# A nanobody against a carrier domain-containing protein

The target is a carrier domain-containing protein from an Anaerolineae bacterium.

Target sequence: MPASPLLSLDDFCRLIANELQLDLGAVRPEARFVEDLLVDSIRMVDLLLRLEEMQITFPIEAMWDVKTVEDAYRAYMQGASAGGQAPAEARAG

Starting nanobody, numbered sequentially: QVQLVESGGGLVQPGGSLRLSCVASGFTLSDYIINWFRQAPGKEREFVAGVIVFVGRTYYADSVKGRFTVSRDDAKNTVYLQMNSLKPEDTGVYYCKRILLGSDDDLWGQGTQVTVSS

Structure prediction before any mutation:
């Protein structure tokens, strides 16, 4: 299976807005998920898991530092370009 | 009021095992991500292992995969780090950290010393 095409920042923001059911105008690159978009921790984890189902994965080193939409995109780009470390397999709860 | 407390550290020979505990007070662990970090003298704190508590998804640094296991006991509001096949390189202070994904709201424990030495 060939690698998926890289999402542009605009397409990434649209994806985030759709998955979180937020207004696209609010999902700007500098927006903070919790403080600005008021996304609680459960929804953040749901977003992560849904993105992983779409084969959008993040390096372990970058996952924990994500605060803004732009941070998430940067982590996405890091994983996609380097082949990224996949998270250790966990039993789905 | 709100805190994390690690315990279970100690001195152990190479090849030995230890189980660390991370006990939460003032909040319920199940709503959070709990990560373990360690810091050897003169080195930066590094990620070891973690768990997204309410779904049970775990993550491990390459250096500990197959040797360390994260688990939880919701009744005790505790996350464990089972460390097997310990090596001198595993020596350090081990911290647990509560994370809200996407937030700056970090909470660290005070740490527990693990020393692996013959």
């Amino acid at each position: 299976m060939p690698a998926s095409p890289l999402l542009s920042l605009d397409d990434f923001c649209r994806l985030i807005a759709n998955e979180l059911q937020l207004d696209l105008g609010a999902v700007r690159p500098e927006a903070r998920f919790v403080e600005d978009l008021l996304v609680d921790s459960i929804r953040m984890v749901d977003l992560l898991l849904r993105l992983e189902e779409m084969q959008i994965t993040f390096p372990i080193e970058a996952m924990w530092d994500v605060k803004t939409v732009e941070d998430a995109y940067r982590a996405y780009m890091q994983g996609a370009s380097a082949g990224g470390q996949a998270p250790a397999e966990a039993r789905a709860g | 009021q709100v805190q994390l407390v690690e315990s279970g550290g100690g001195l152990v020979q190479p090849g030995g095992s230890l189980r660390l505990s991370c006990v939460a007070s003032g909040f319920t662990l199940s709503d959070y991500i709990i990560n373990w970090f360690r810091q050897a003298p003169g080195k930066e704190r590094e990620f070891v292992a973690g768990v997204i508590v309410f779904v049970g998804r775990t993550y491990y640094a390459d250096s500990v995969k197959g040797r360390f296991t994260v688990s939880r006991d919701d009744a005790k509001n505790t996350v464990y780090l089972q460390m097997n096949s310990l090596k001198p390189e595993d020596t350090g202070v081990y911290y647990c950290k509560r994370i809200l994904l996407g937030s700056d709201d970090d909470l660290w424990g005070q740490g527990t010393q693990v020393t692996v030495s013959s």

None of this was tested at the bench: the structures are computed, and every effect on binding is a model's prediction.

## 1. Val55Thr

The starting design is the first baseline. In the binder's CDR2, Val55 sits at the edge of the interface, with only a marginal contact to the target's Gly93. The edit is Val55Thr. The calculation neither favors nor disfavors it, and the baseline stays as it was. Thr55 grazes the target's Val45 and Leu49 instead. Threonine is close to valine in size but more polar, so it probably adds little against these nonpolar side chains.

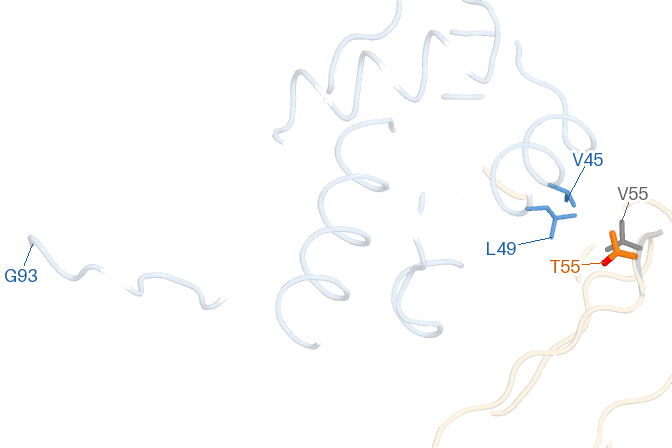
Close-up of Val55Thr, with the old side chain in gray, the new one in orange, and target residues Val45, Leu49 and Gly93 in blue. In every panel, a dashed line is a polar contact in that particular model; the text follows the consensus of the predictions, so the two can differ.

## 2. Phe54Met

Phe54, also in CDR2, lies against Ile42 and Val45 on a target helix. The edit Phe54Met replaces an aromatic ring with a flexible, nonpolar chain. This candidate is computed to be favorable, and Met54 enters the baseline. It keeps both contacts, while the binder's Tyr59 shifts from the target's Trp64 to Ile60. Methionine evidently remains compatible with this greasy patch, but the contacts alone do not explain the gain.

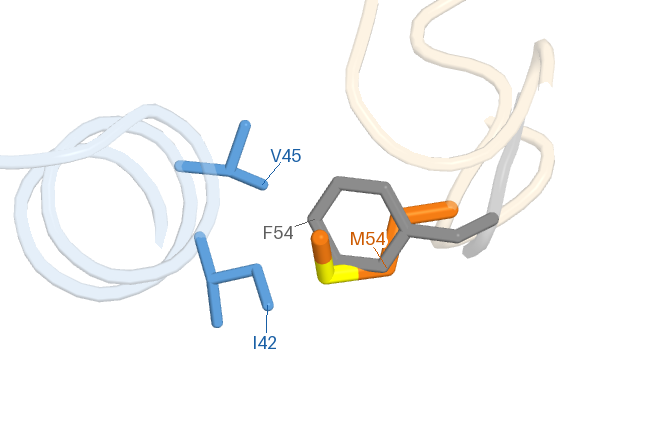
Close-up of Phe54Met beside the target's Ile42 and Val45.

## 3. Leu101Trp

Leu101 is in CDR3, where it touches the target's Met44, Leu48 and Met63. The edit Leu101Trp puts a much larger aromatic side chain there. It ranks worse than the baseline, so Leu101 stays. Yet Trp101 holds all three contacts, adds Val45, and its side chain hydrogen-bonds to the backbone of Met63. The binder's Phe47 also gains Trp64. The listed contacts therefore do not account for the result.

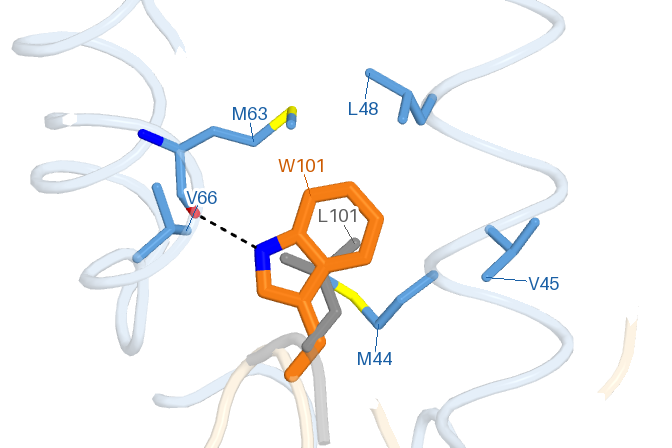
Close-up of Leu101Trp with the target's Met44, Val45, Leu48, Met63 and Val66.

## 4. Gly102Tyr

Next to Leu101 in CDR3, Gly102 has no side chain; it meets the target through a hydrogen bond between its own backbone and that of Val66. The edit is Gly102Tyr. It is expected to be a far weaker binder, and the baseline is unchanged. The model does not place this variant reliably, so no new contacts can be read for Tyr102. A bulky side chain may not fit where the two backbones meet.

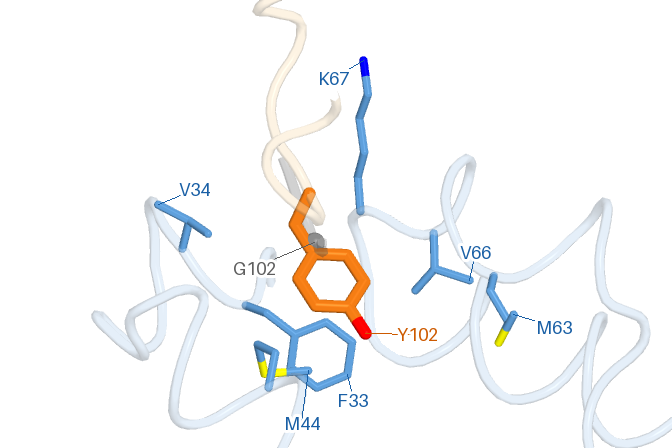
Close-up of Gly102Tyr among the target's Phe33, Val34, Met44, Met63, Val66 and Lys67.

## 5. Ile52Pro

Ile52 in CDR2 makes a nonpolar contact with the target's Val45. The candidate carries Ile52Pro. The calculation strongly disfavors it, and Ile52 is kept. Here too the predicted arrangement is too uncertain to assign contacts to the new residue. Proline is rigid and lacks the backbone hydrogen of other residues, so it may disturb the shape of the loop, though the model does not show this directly.

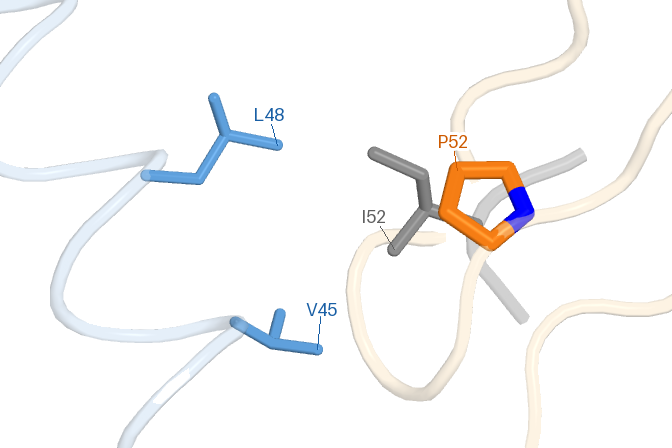
Close-up of Ile52Pro near the target's Val45 and Leu48.

## 6. Gly102Leu

This candidate returns to Gly102, whose backbone is paired with that of the target's Val66, and makes the edit Gly102Leu. It ranks far lower than the baseline, which stands. Leu102 has no trustworthy placement against the target. Leucine is nonpolar, unlike much of tyrosine's tip, but it too brings a sizeable side chain to a position that had none, which is the likelier difficulty.

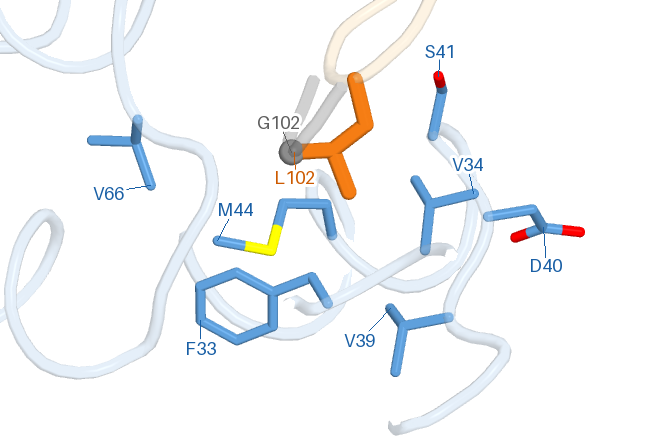
Close-up of Gly102Leu with the target's Phe33, Val34, Val39, Asp40, Ser41, Met44 and Val66.

## 7. Gly102Ser

The edit Gly102Ser tries a small, polar side chain at the same position, where glycine's backbone bonds to Val66. This candidate is computed to be very unfavorable, and glycine remains. Once more the model cannot settle on a binding arrangement. Since serine is small, bulk alone is an incomplete explanation; the position may depend on glycine's lack of any side chain, or on its flexibility.

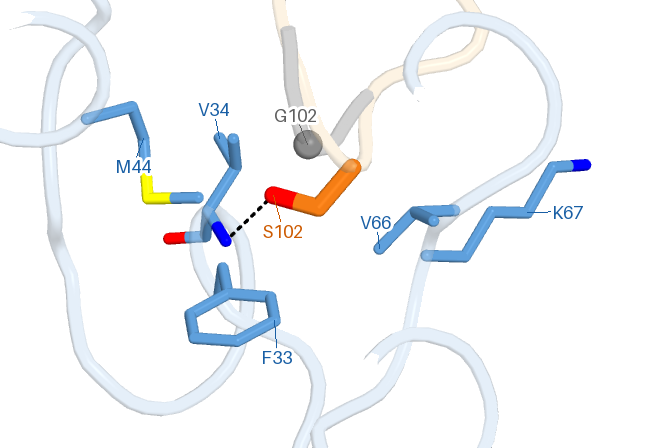
Close-up of Gly102Ser with the target's Phe33, Val34, Met44, Val66 and Lys67.

## 8. Ile33Trp

In CDR1, Ile33 has no lasting contact with the target in the current baseline. The edit is Ile33Trp. It is expected to be a stronger binder, and Trp33 joins Met54 in the baseline. The new side chain packs against the target's Ile60 and Met63. Nearby, the binder's Asp31 now hydrogen-bonds to Ser41 and lies against it, and Phe47 exchanges Ile60 for Trp64. There are losses as well: Leu100 leaves Ser41, and Asp104 gives up its salt bridge with Lys67. A large aromatic side chain plausibly covers nonpolar surface that isoleucine did not reach.

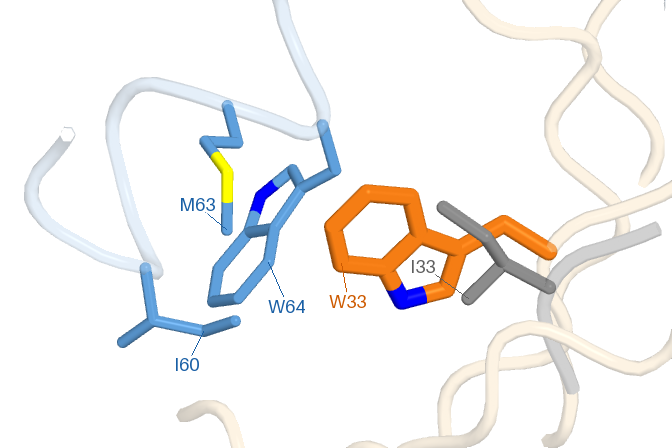
Close-up of Ile33Trp beside the target's Ile60, Met63 and Trp64.

## 9. Asn35Met

Asn35, another CDR1 residue, rests against the target's Trp64. The edit Asn35Met exchanges a polar side chain for a nonpolar one. It ranks level with the baseline and is not carried forward. Met35 contacts Ile60 rather than Trp64. One contact is traded for another, which may be why the calculation sees little difference.

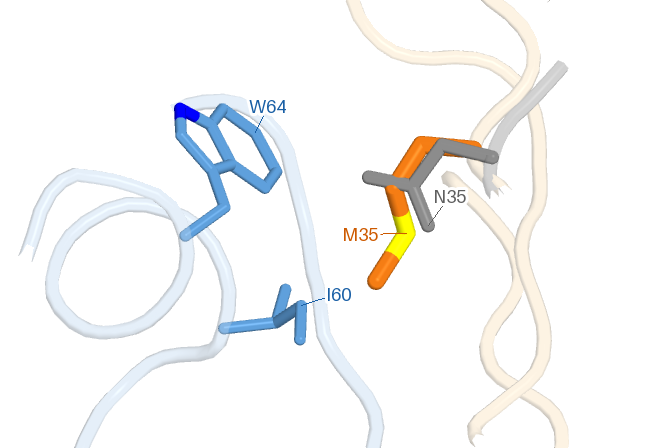
Close-up of Asn35Met with the target's Ile60 and Trp64.

## 10. Tyr59Arg

Tyr59, in CDR2, packs against the target's Ile60. The edit Tyr59Arg introduces a positive charge. This candidate ranks far worse, and Tyr59 stays. The model offers no dependable position for Arg59, so its contacts are unknown. A charged side chain is probably a poor substitute for an aromatic one beside nonpolar Ile60.

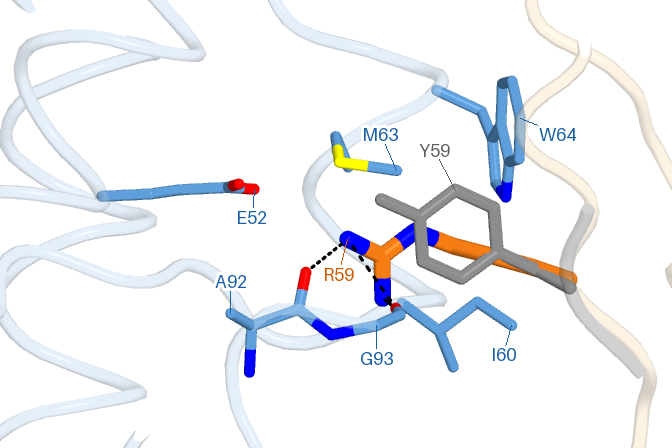
Close-up of Tyr59Arg among the target's Glu52, Ile60, Met63, Trp64, Ala92 and Gly93.

## 11. Asp31Asn

With Trp33 in place, Asp31 in CDR1 both hydrogen-bonds to the target's Ser41 and packs against it. The edit Asp31Asn removes the negative charge but keeps a similar size. It is disfavored by the calculation, and aspartate is retained. Asn31 preserves the hydrogen bond but not the packing, and Trp33 loses Ile60. The weaker set of contacts is consistent with the lower rank.

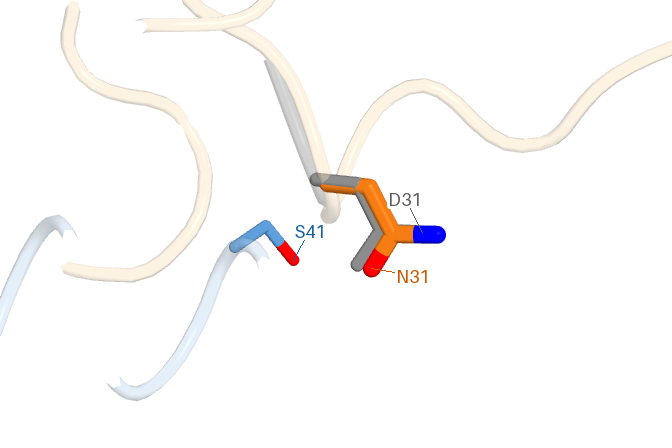
Close-up of Asp31Asn beside the target's Ser41.

## 12. Tyr59Ile

Tyr59 is edited again, this time to a nonpolar residue: Tyr59Ile. The tyrosine's contact is still with Ile60. The candidate is expected to be a weaker binder, so the baseline does not change. Ile59 keeps that contact, which means the contact alone does not explain the drop. What isoleucine lacks, as arginine does, is the aromatic ring.

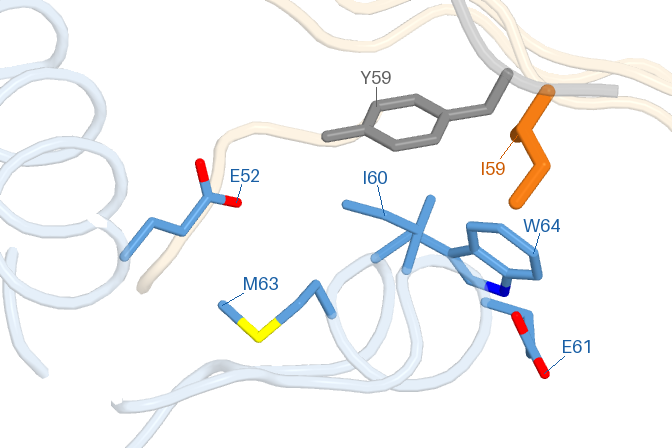
Close-up of Tyr59Ile with the target's Glu52, Ile60, Glu61, Met63 and Trp64.

## 13. Leu101Trp

Leu101Trp is tried once more, now in a baseline that contains Trp33. Here Leu101 touches the target's Met44 and Met63. The edit ranks higher than the baseline, and Trp101 is carried forward. It reaches Met44, Leu48, Phe58, Trp64 and Val66, with a side-chain hydrogen bond to the backbone of Met63. Phe47 gains Ile60 while Trp33 loses it. The same edit ranked lower beside Ile33, so its predicted value seems to depend on its surroundings; here the large aromatic side chain spreads over more nonpolar surface.

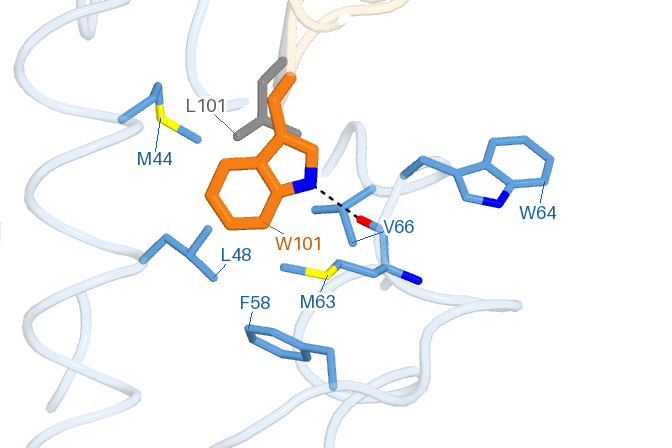
Close-up of Leu101Trp with the target's Met44, Leu48, Phe58, Met63, Trp64 and Val66.

## 14. Gly102Leu

Beside Trp101, Gly102 now shares backbone hydrogen bonds with the target's Phe33, Val34 and Val66. The edit is again Gly102Leu. It is computed to be far less favorable, and glycine is kept. As before, the variant has no reliable placement. The new neighbor does not make a side chain tolerable here, which again points to a need for glycine.

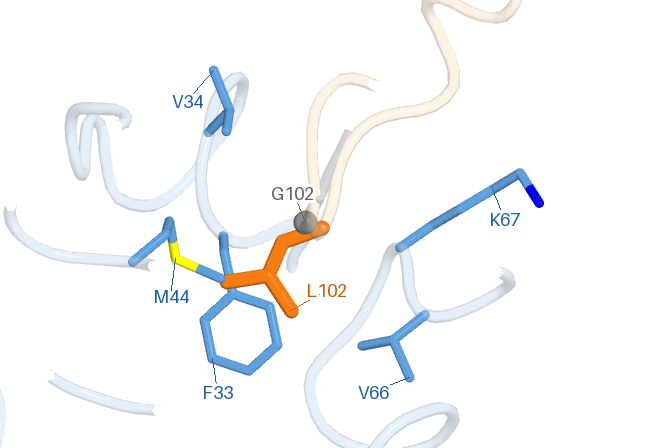
Gly102Leu laid onto the earlier design's pose, with the target's Phe33, Val34, Met44, Val66 and Lys67.

## 15. Asp31Asn

Asp31 still hydrogen-bonds to the target's Ser41 and packs on it, and Asp31Asn is repeated beside Trp101. The candidate ranks lower, leaving the baseline alone. This time Asn31 keeps the packing and loses the hydrogen bond. Losing part of the Ser41 interaction is again a plausible cause.

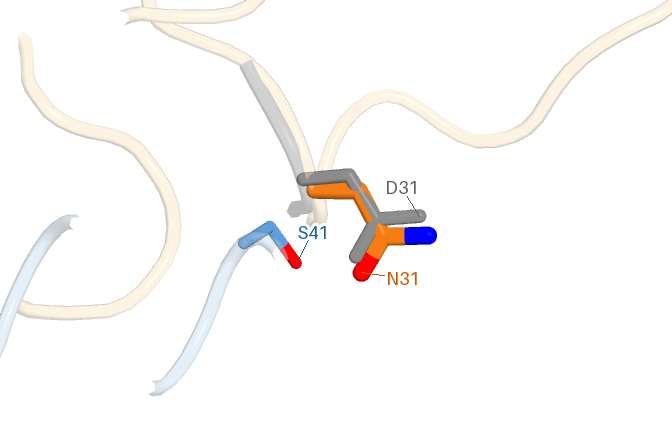
Close-up of Asp31Asn, in the presence of Trp101, beside the target's Ser41.

## 16. Val55Ile

Val55 now packs against the target's Val45. The edit Val55Ile lengthens the side chain while keeping it nonpolar. It is favored by the calculation, and Ile55 becomes part of the baseline. Ile55 holds the Val45 contact, while Tyr59 loses Met63. The slightly larger nonpolar side chain may fill the space beside Val45 better, though the contact list itself shows no gain.

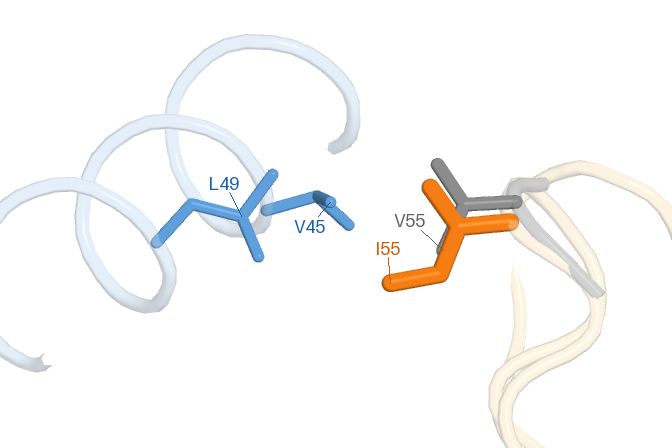
Close-up of Val55Ile near the target's Val45 and Leu49.

## 17. Trp33Ile

Trp33 now packs against the target's Leu48, Met63 and Trp64. The edit Trp33Ile restores the original residue within the otherwise updated design. It is expected to be a much weaker binder, and Trp33 stays. Ile33 makes no steady contact with the target, and Trp101 loses Trp64. The smaller side chain probably leaves nonpolar surface uncovered.

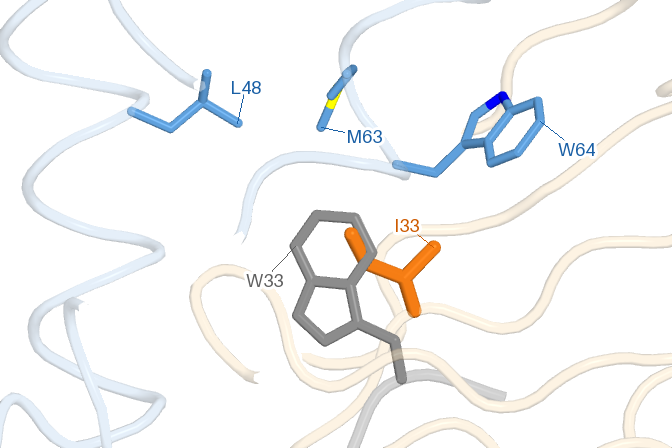
Close-up of Trp33Ile with the target's Leu48, Met63 and Trp64.

## 18. Asp31Asn

Asp31Asn is made a third time, now alongside Ile55; Asp31 has kept both its interactions with the target's Ser41. The candidate ranks about equal to the baseline, which keeps aspartate. Asn31 retains the hydrogen bond and the packing, and Tyr59 regains Met63. With the Ser41 interaction intact, losing the charge appears to cost little.

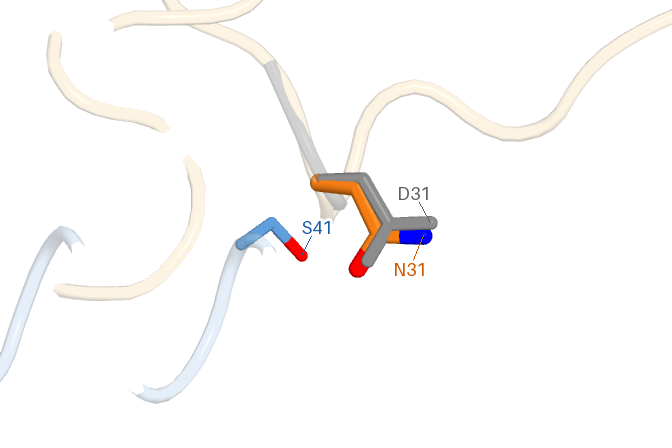
Close-up of Asp31Asn, in the presence of Ile55, beside the target's Ser41.

## 19. Trp101Leu

Trp101 touches the target's Met44, Leu48, Phe58, Trp64 and Val66, and bonds to the backbone of Met63. The edit Trp101Leu restores the original leucine. The calculation finds no clear difference, and the baseline keeps Trp101. Leu101 contacts only Met44 and Met63; Trp33 gains Ile60, while the binder's Phe37 loses Trp64. Leucine is smaller but still nonpolar, which may be enough in this setting.

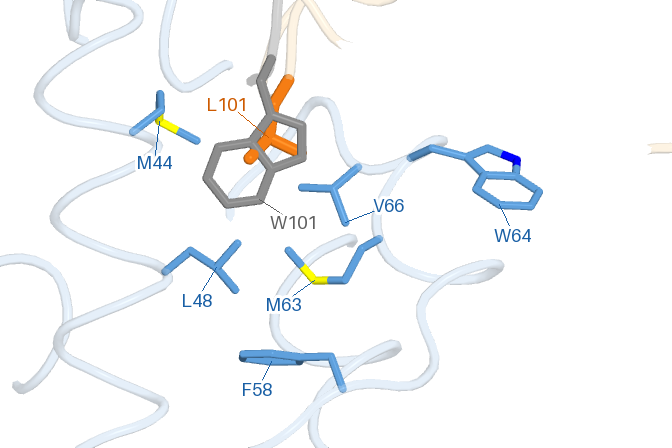
Close-up of Trp101Leu with the target's Met44, Leu48, Phe58, Met63, Trp64 and Val66.

## The final design

The overall best is the design from candidate 16, with Ile33Trp, Phe54Met, Val55Ile and Leu101Trp. It ranks far better than the starting design, and the model is confident of its interface.

Final nanobody sequence: QVQLVESGGGLVQPGGSLRLSCVASGFTLSDYWINWFRQAPGKEREFVAGVIVMIGRTYYADSVKGRFTVSRDDAKNTVYLQMNSLKPEDTGVYYCKRILWGSDDDLWGQGTQVTVSS

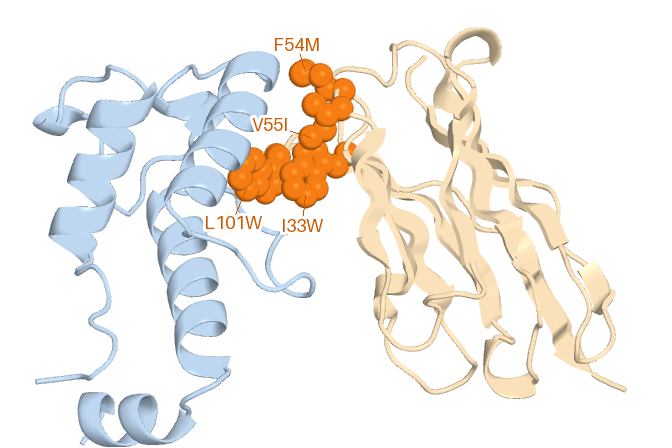
The whole final complex, with the target in pale blue, the binder in pale orange, and the side chains that differ from the start as orange spheres.

## What this target wants from a binder

The predictions favor a broad nonpolar surface against the target's Met44, Val45, Leu48, Ile60, Met63 and Trp64. Position 33 has the clearest preference: tryptophan ranks above isoleucine in both directions of the exchange. Position 54 favors methionine over phenylalanine, and position 55 favors isoleucine over valine, with threonine no better than valine. Position 101 needs a nonpolar side chain, but the choice between tryptophan and leucine depends on the rest of the design and remains open.

Tyrosine is preferred at position 59 over both arginine and isoleucine. Gly102 should be left alone: tyrosine, leucine and serine all rank far lower. Proline is best avoided at position 52. Position 31 should keep its contact with the target's Ser41; aspartate is the safer choice, although asparagine matches it in the last setting. Position 35 accepts asparagine or methionine about equally.

Charged contacts frame this nonpolar center. In the final model, the binder's Arg57 pairs with the target's Glu52, and Asp104 with Arg32. Neither position was varied, so keeping them is a reasonable precaution rather than a tested lesson.